# Nanobody substitutions against a Roseburia alpha-L-rhamnosidase domain protein

The target is an alpha-L-rhamnosidase C-terminal domain-containing protein from Roseburia.

Target sequence: MDCAAGILVNDGKIVIAPQPDQRLGYLHTSYDSPYGKITSGWKYEKNRIVYTFEIPANMTATVRLEGCGPETLKSGSYERVVSL

Starting nanobody, numbered sequentially along the chain: QVQLVESGGGVVQPGRSLRLSCAASGSLSNIIREGWYRQAPGKQRELVASIDHRNGYTNYADSVKGRFTISRDNSKNTMYLQMNSLKPEDTAVYYCYAVQNKIDYDYAIYHKIYWGQGTQVTVSS

Modelled complex:
């Protein structure tokens, strides 16, 4: 079952829903936008998954992590740790 | 949906070369990264090499730098791994993978990861 779902309004707002894959182990990506660079990453560690995000000025992102309700993030750099 | 098929594995003596291929088919739009992982018996899967398709940047495991080269033929949607100076430690099942950008029906951005079924490389005398 999905975490909470939302409707994206594409006016400086995005939804990021990472799907970590233990076989791959980590992924870090970036996207160019008119507002600046957006990054999203995840990495498996021993007993946890570490997620990272960079959201440029004048944007907001709703982040959906597996097993969690959605979280809305203003511009900034973020780290979230989910125990396994 | 993306399907990946590896080929080119085999049994070779130390010091020899092999070239692996990974042919991609299906819905190939928005593939942003492709690469190779390998898994030896009793070990965890390990990154070997990757290409980021947005900028052409490549990355290699330290254990293979200078010996392995990843490349791509865009006209054939086929990725290659040239493996030179092979060592017994390179013995493993080699898997190709691809990362695709997806947009869900609720406008969520995420990545889907596809794996091939693997090809065996054995380096022994």
């Amino acid at each position: 079952m999905d975490c909470a779902a939302g409707i994206l309004v594409n006016d400086g707002k995005i939804v990021i829903a990472p799907q970590p894959d233990q076989r791959l182990g980590y992924l870090h990506t970036s996207y160019d936008s008119p507002y600046g660079k957006i990054t999203s990453g995840w990495k498996y560690e021993k007993n946890r998954i570490v997620y990272t995000f960079e959201i440029p000025a004048n944007m907001t992102a709703t982040v959906r992590l597996e097993g969690c309700g959605p979280e809305t993030l203003k511009s900034g750099s973020y780290e979230r740790v989910v125990s396994l | 949906q993306v399907q990946l098929v590896e080929s080119g594995g085999g049994v070779v003596q130390p010091g020899r070369s092999l070239r692996l291929s990974c042919a991609a088919s299906g819905s190939l739009s928005n593939i942003i990264r492709e690469g190779w992982y390998r898994q030896a018996p009793g070990k965890q899967r390990e990154l070997v090499a990757s290409i980021d398709h947005r900028n052409g940047y490549t990355n290699y495991a330290d254990s293979v730098k200078g010996r392995f080269t990843i490349s791509r033929d865009n006209s054939k949607n086929t990725m290659y791994l040239q493996m030179n100076s092979l060592k017994p430690e390179d013995t493993a099942v080699y898997y190709c993978y691809a990362v695709q950008n997806k947009i869900d029906y609720d406008y969520a951005i995420y990545h889907k990861i596809y794996w091939g079924q693997g090809t065996q490389v054995t380096v022994s005398s």

All structures and outcomes here come from computer models, and none has been measured in the laboratory.

## R54L/N101S/D106N

Problem: In the starting binder, R54 of CDR2 grazes target S30. In CDR3, N101 hydrogen-bonds to target Y31 and D106 forms a salt bridge with target R64. What does R54L/N101S/D106N do?

Solution: The mutant is predicted to bind more weakly and has no reliable pose. Losing polar contacts may matter, but no single substitution can be blamed. The starting design remains the current lead.

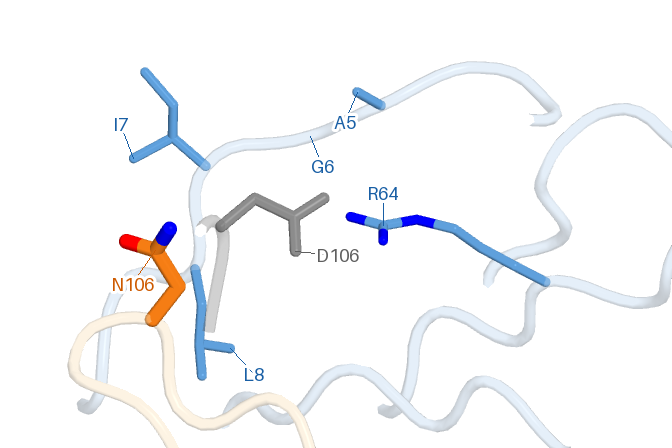
D106N on the earlier pose near target L8 and R64, with the old side chain gray, the new one orange and target residues blue. Throughout, dashed lines are the polar contacts of just the one model drawn; the text counts only contacts that most of the models share.

## I109A

Problem: Binder I109, in CDR3, pairs its backbone with target V15 and A17 and rests against target Y31. How does I109A fare?

Solution: It underperforms in silico, with no dependable placement, and is dropped. Alanine can make the same backbone hydrogen bonds, so this loop may need the larger side chain for packing or shape.

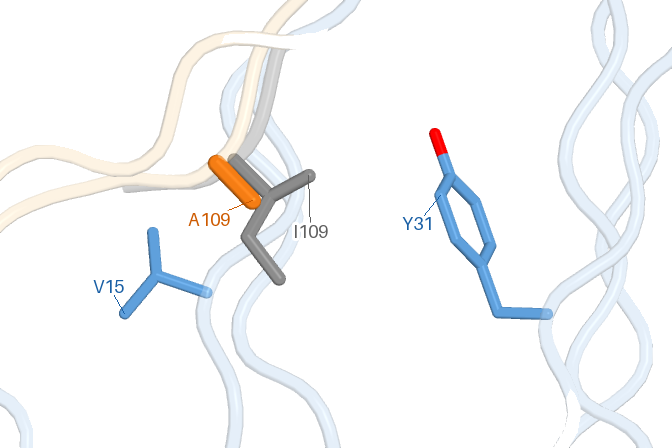
I109A overlaid on the earlier pose, with target V15 and Y31.

## D106H

Problem: What happens when D106H replaces the binder's salt-bridge partner for target R64?

Solution: A weaker binder is expected, so the lead stays. The pose is uncertain, but a bulkier, mostly neutral ring plausibly suits arginine less well than a carboxylate does.

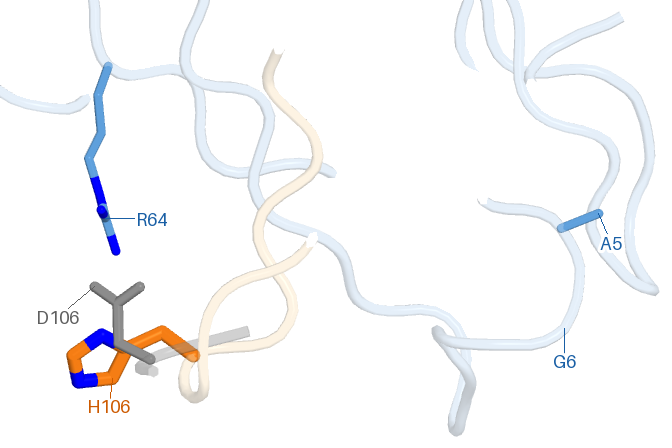
D106H with target A5, G6 and R64.

## R33F/Y97I/D106W

Problem: Binder R33, in CDR1, brushes target L27 and H28. In CDR3, Y97 lies against target L24 and D106 pairs with target R64. What follows from R33F/Y97I/D106W?

Solution: The combination is predicted to be harmful and is discarded. No clear binding mode emerges. Losing the charge pair or the tyrosine's packing could each contribute.

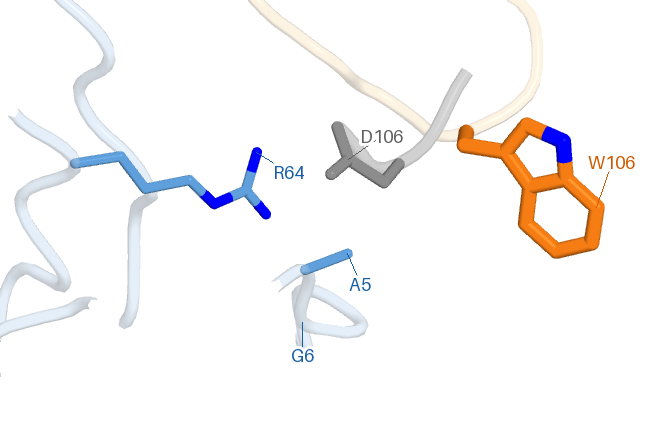
D106W placed on the earlier pose, near target A5, G6 and R64.

## I113V

Problem: Binder I113, late in CDR3, sits against target loop residues D21 and L24. What is the effect of I113V?

Solution: This mutant is predicted to bind more tightly and becomes the current lead. Valine touches the same residues, so the contacts do not explain the gain. A smaller branched side chain may simply fit more comfortably.

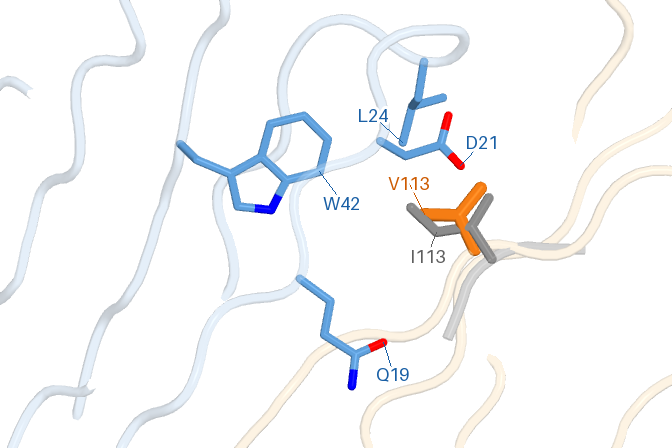
I113V among target Q19, D21, L24 and W42.

## N101H/D104V/A108W

Problem: In the lead's CDR3, N101 leans on target Y31, D104 has no lasting target contact, and A108 meets target V15. How does N101H/D104V/A108W compare?

Solution: It is expected to be a much weaker binder, lacks a credible pose, and is rejected. Tryptophan may crowd the target strand at V15, though the other substitutions could also be responsible.

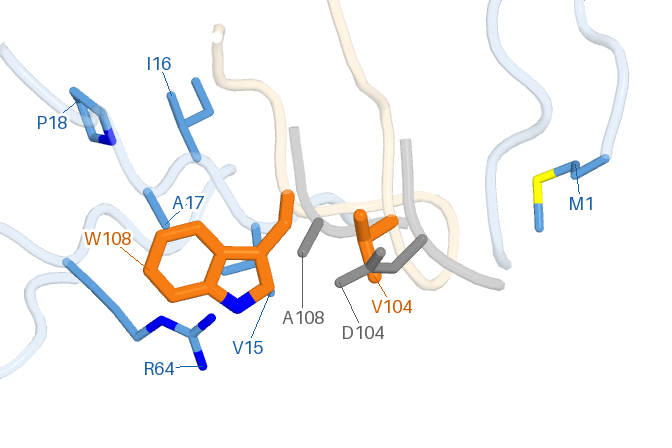
A108W and D104V on the earlier pose, with target V15, A17 and R64.

## V113M

Problem: Binder V113 nestles against target D21 and L24. What does V113M change?

Solution: Predicted binding is far weaker, and valine stays. The model cannot place this mutant with confidence. With valine ahead of both isoleucine and methionine, the site seems to prefer a compact side chain to a long, flexible one.

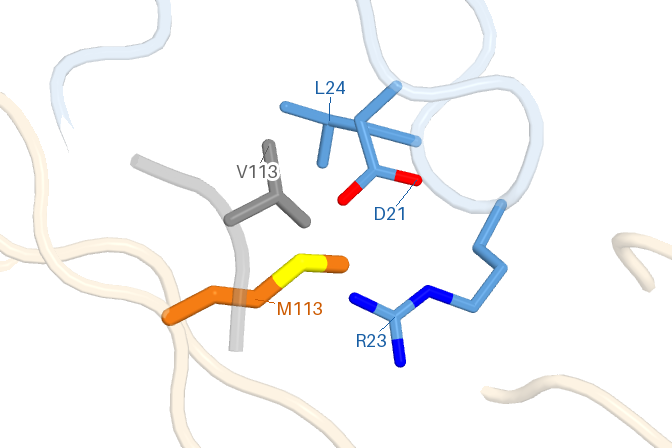
V113M beside target D21, R23 and L24.

## N101S

Problem: Binder N101 rests on the ring of target Y31. What does N101S do on its own?

Solution: The mutant outperforms the lead in silico and replaces it. Serine only skims Y31, but binder R33 gains a hydrogen bond to the backbone of target H28, and binder D104 gains a salt bridge with target R64. Binder Y107 loses a backbone hydrogen bond with target V15. The smaller residue may let the loops settle differently.

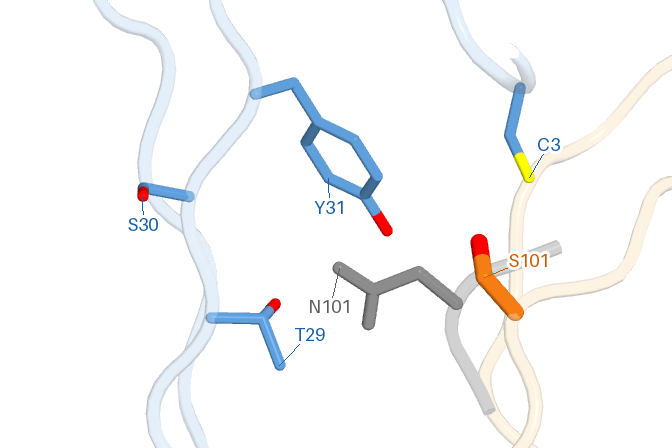
N101S near target T29, S30 and Y31.

## N30Q/Y97N/V99M

Problem: Binder N30, in CDR1, lightly touches target D2 and C3, while Y97 and V99 of CDR3 cover target L24 and L27, respectively. What comes of N30Q/Y97N/V99M?

Solution: The set is predicted to be very harmful and is not kept. No trustworthy pose results. Polar asparagine is probably a poor partner for leucine, and methionine may be too long, but their effects cannot be separated.

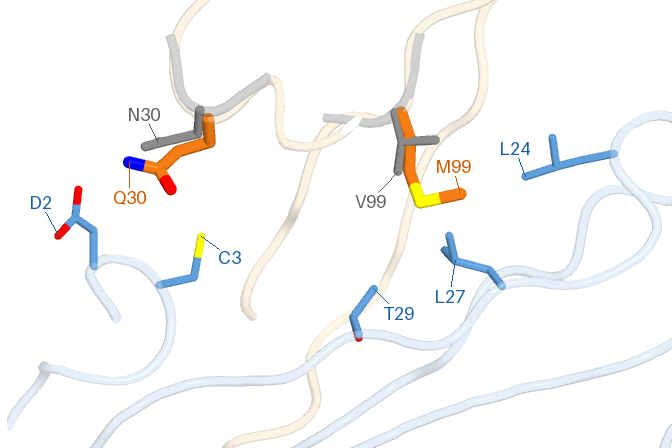
V99M and N30Q on the earlier pose, with target D2, C3, L24 and L27.

## R33L/Y107G/I109A

Problem: Binder R33 hydrogen-bonds to the backbone of target H28, and binder Y107 grazes target L8 and V15. Binder I109 contacts target I14 and Y31 while pairing its backbone with V15 and A17. How does R33L/Y107G/I109A perform?

Solution: It is expected to be a stronger binder and becomes the current lead. Binder L33 just reaches target L27, and G107 skims target V15. A109 keeps the backbone pairing and the Y31 contact, while the backbone of binder Y110 gains a hydrogen bond to target Y31.

Less bulk may let CDR3 lie more snugly, although no substitution earns individual credit. I109A underperformed in the starting design, so its effect may depend on its surroundings.

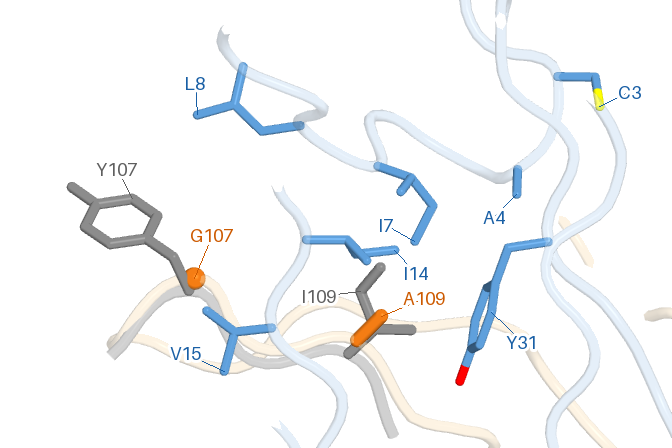
I109A and Y107G with target L8, I14, V15 and Y31.

## I32N/R54H/H111Y

Problem: Binder I32, in CDR1, rests on target T29, and binder R54 hydrogen-bonds to target S30 and its backbone. H111, in CDR3, lies across target L27, T29 and Y31, hydrogen-bonding to T29 and Y31. What does I32N/R54H/H111Y do?

Solution: The mutant underperforms badly in silico, leaving the lead unchanged. The pose shifts: binder N32 moves to target A4 and A5, and H54 to target Y31. Binder Y111 lies against target A5, G6, P18 and Q19, hydrogen-bonding to Q19 and W42.

The binder's salt bridges to target R64 disappear, as does V99's contact with target L27. Tyrosine may be too large for the histidine's site, though it is not tested alone.

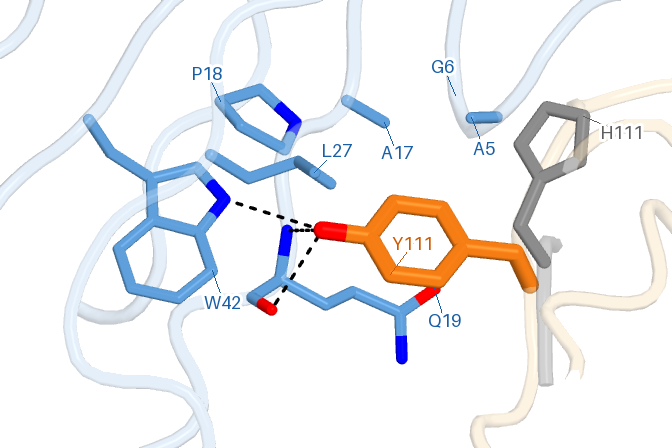
H111Y near target P18, Q19 and W42, with the old binder laid onto the new pose.

## Y97I

Problem: Binder Y97 covers target L24. What is the result of Y97I alone?

Solution: It is predicted to bind far more weakly, so tyrosine is retained. Isoleucine makes no lasting target contact, and binder H111 loses its hydrogen bond to target Y31. Being hydrophobic is apparently not enough: the ring's reach may both secure L24 and support the rest of CDR3.

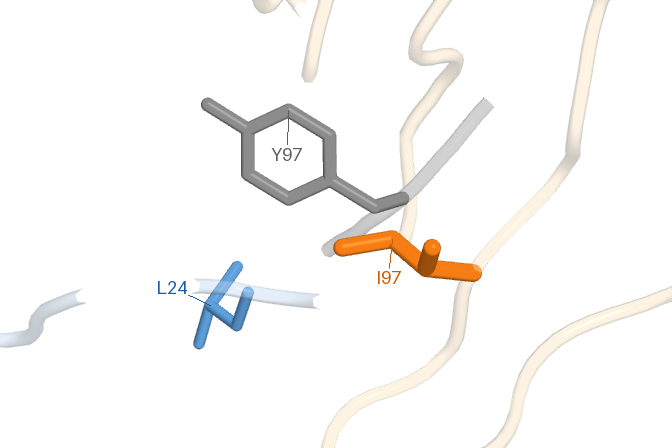
Y97I and target L24.

## D106N

Problem: Binder D106 shares target R64 with D104, each forming a salt bridge. What does D106N do here?

Solution: The substitution is predicted to be harmless but brings no gain, and it is not adopted. Asparagine only brushes R64. Binder D104 may supply enough charge pairing, a backup the starting design lacked when D106H was tried.

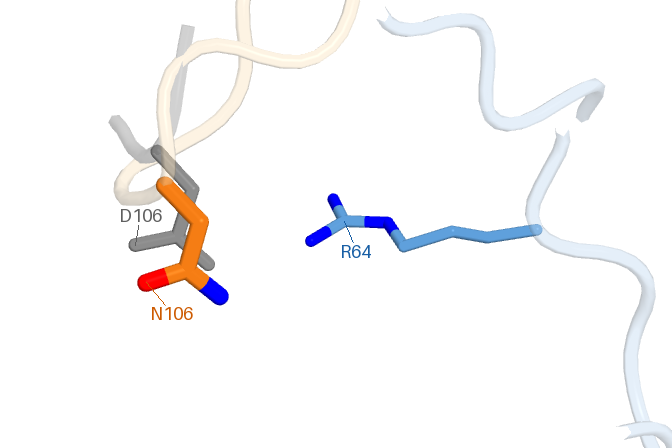
D106N and target R64.

## R54K

Problem: Binder R54 hydrogen-bonds to target S30 and its backbone. How does R54K compare?

Solution: Predicted binding is about the same, and the lead keeps arginine. Lysine retains the charge but only grazes target D2 and S30, suggesting that those hydrogen bonds add little.

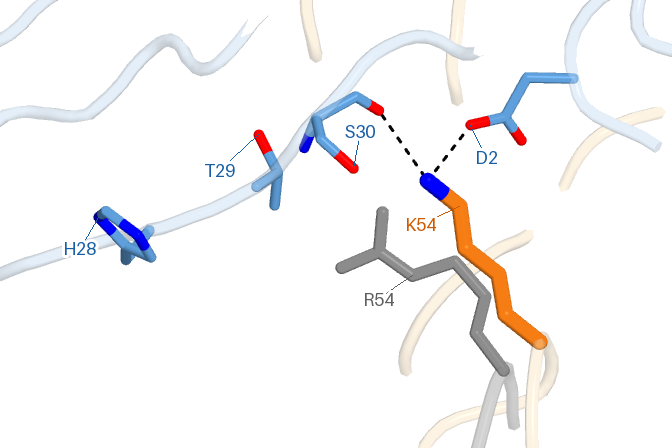
R54K with target D2, H28, T29 and S30.

## R54N/A108T/A109I

Problem: Binder R54 hydrogen-bonds to target S30, and binder A108 touches target V15. Binder A109 pairs with the target backbone at V15 and A17 and contacts Y31. What follows from R54N/A108T/A109I?

Solution: A much weaker binder is expected, and the mutant is set aside. Binder N54 hardly reaches target S30. T108 adds contact with target A17 and a hydrogen bond to R64, while I109 adds target L8 and keeps its backbone pairing. Binder Y110 now touches target A17 but loses its backbone hydrogen bond to Y31, and D104 loses its salt bridge.

Since position 54 tolerates lysine, added bulk in CDR3 is the likelier cause, though this remains an inference.

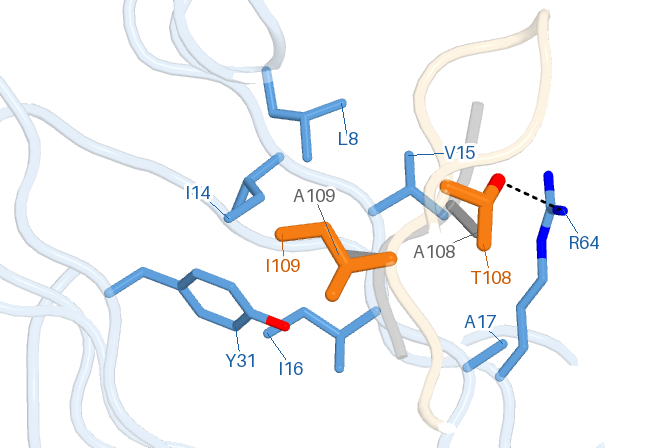
A109I and A108T with target L8, V15, A17, Y31 and R64.

## N30L/V99L/H111N

Problem: Binder N30 has no stable target contact, and V99 meets target L27. Binder H111 spans target L27, T29 and Y31, hydrogen-bonding to the latter pair. How does N30L/V99L/H111N fare?

Solution: It underperforms by a wide margin in silico and is dropped. The model finds no convincing pose. Asparagine can hydrogen-bond but lacks histidine's flat ring, and leucine may crowd target L27; either could contribute.

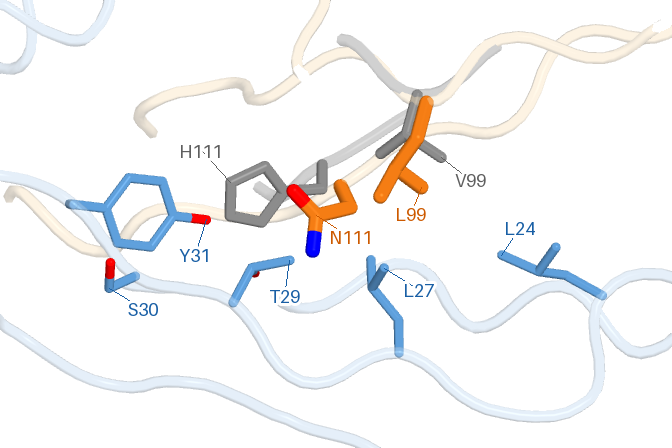
H111N and V99L on the earlier pose, with target L27, T29 and Y31.

## R54Q

Problem: What happens when R54Q puts a neutral amide where the binder's arginine hydrogen-bonds to target S30?

Solution: The mutant performs about as well as the lead in silico and does not replace it. Glutamine keeps a hydrogen bond to the S30 backbone. Positive charge seems unnecessary here.

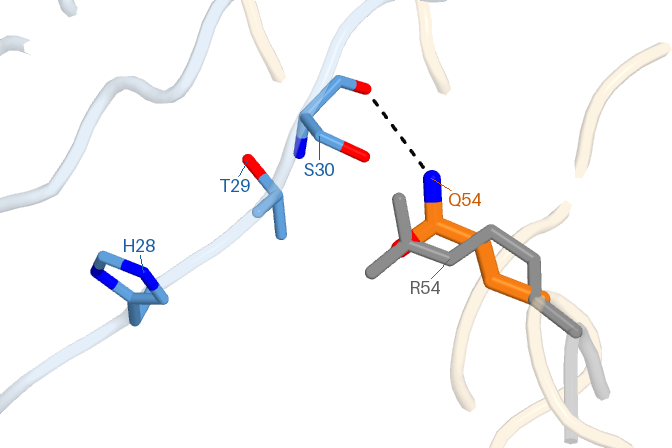
R54Q beside target H28, T29 and S30.

## The final design and what the target wants

The best design carries R33L/N101S/Y107G/I109A/I113V. It is expected to be a far stronger binder than the starting nanobody, and its interface is modelled with confidence.

Final sequence: QVQLVESGGGVVQPGRSLRLSCAASGSLSNIILEGWYRQAPGKQRELVASIDHRNGYTNYADSVKGRFTISRDNSKNTMYLQMNSLKPEDTAVYYCYAVQSKIDYDGAAYHKVYWGQGTQVTVSS

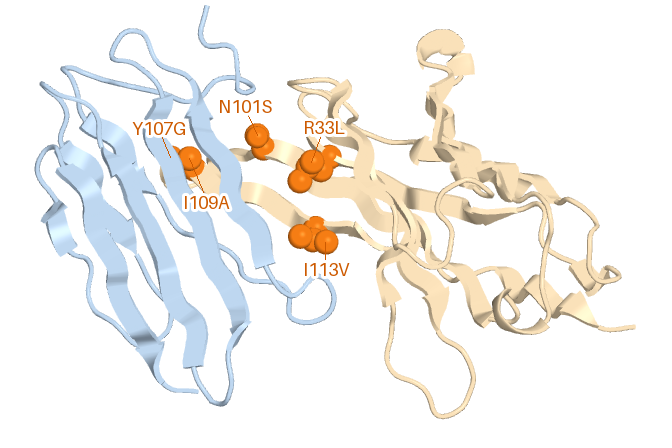
The whole final complex, with the target pale blue, the binder pale orange and side chains that differ from the start as orange spheres.

The predictions favor a CDR3 that pairs its backbone at position 109 with target V15 and A17 and lays H111 across target L27, T29 and Y31. Nearby, they favor a small serine at binder 101 and, as a group, small residues at 107 to 109. Binder V99 covers target L27, though neither it nor H111 is varied alone.

Around target L24, the models prefer aromatic Y97 and compact V113 on the binder. Its framework residues Y37, R45 and W115, never varied, complete the contacts with target D21, R23 and L24. An acidic partner for target R64 appears useful, although binder D106 can become asparagine when D104 is engaged. Binder position 54 accepts arginine, lysine or glutamine.

The predictions argue against isoleucine at binder 97 and methionine at 113. Less certainly, since these substitutions come only in groups, they discourage enlarging 99 or 108 and replacing H111.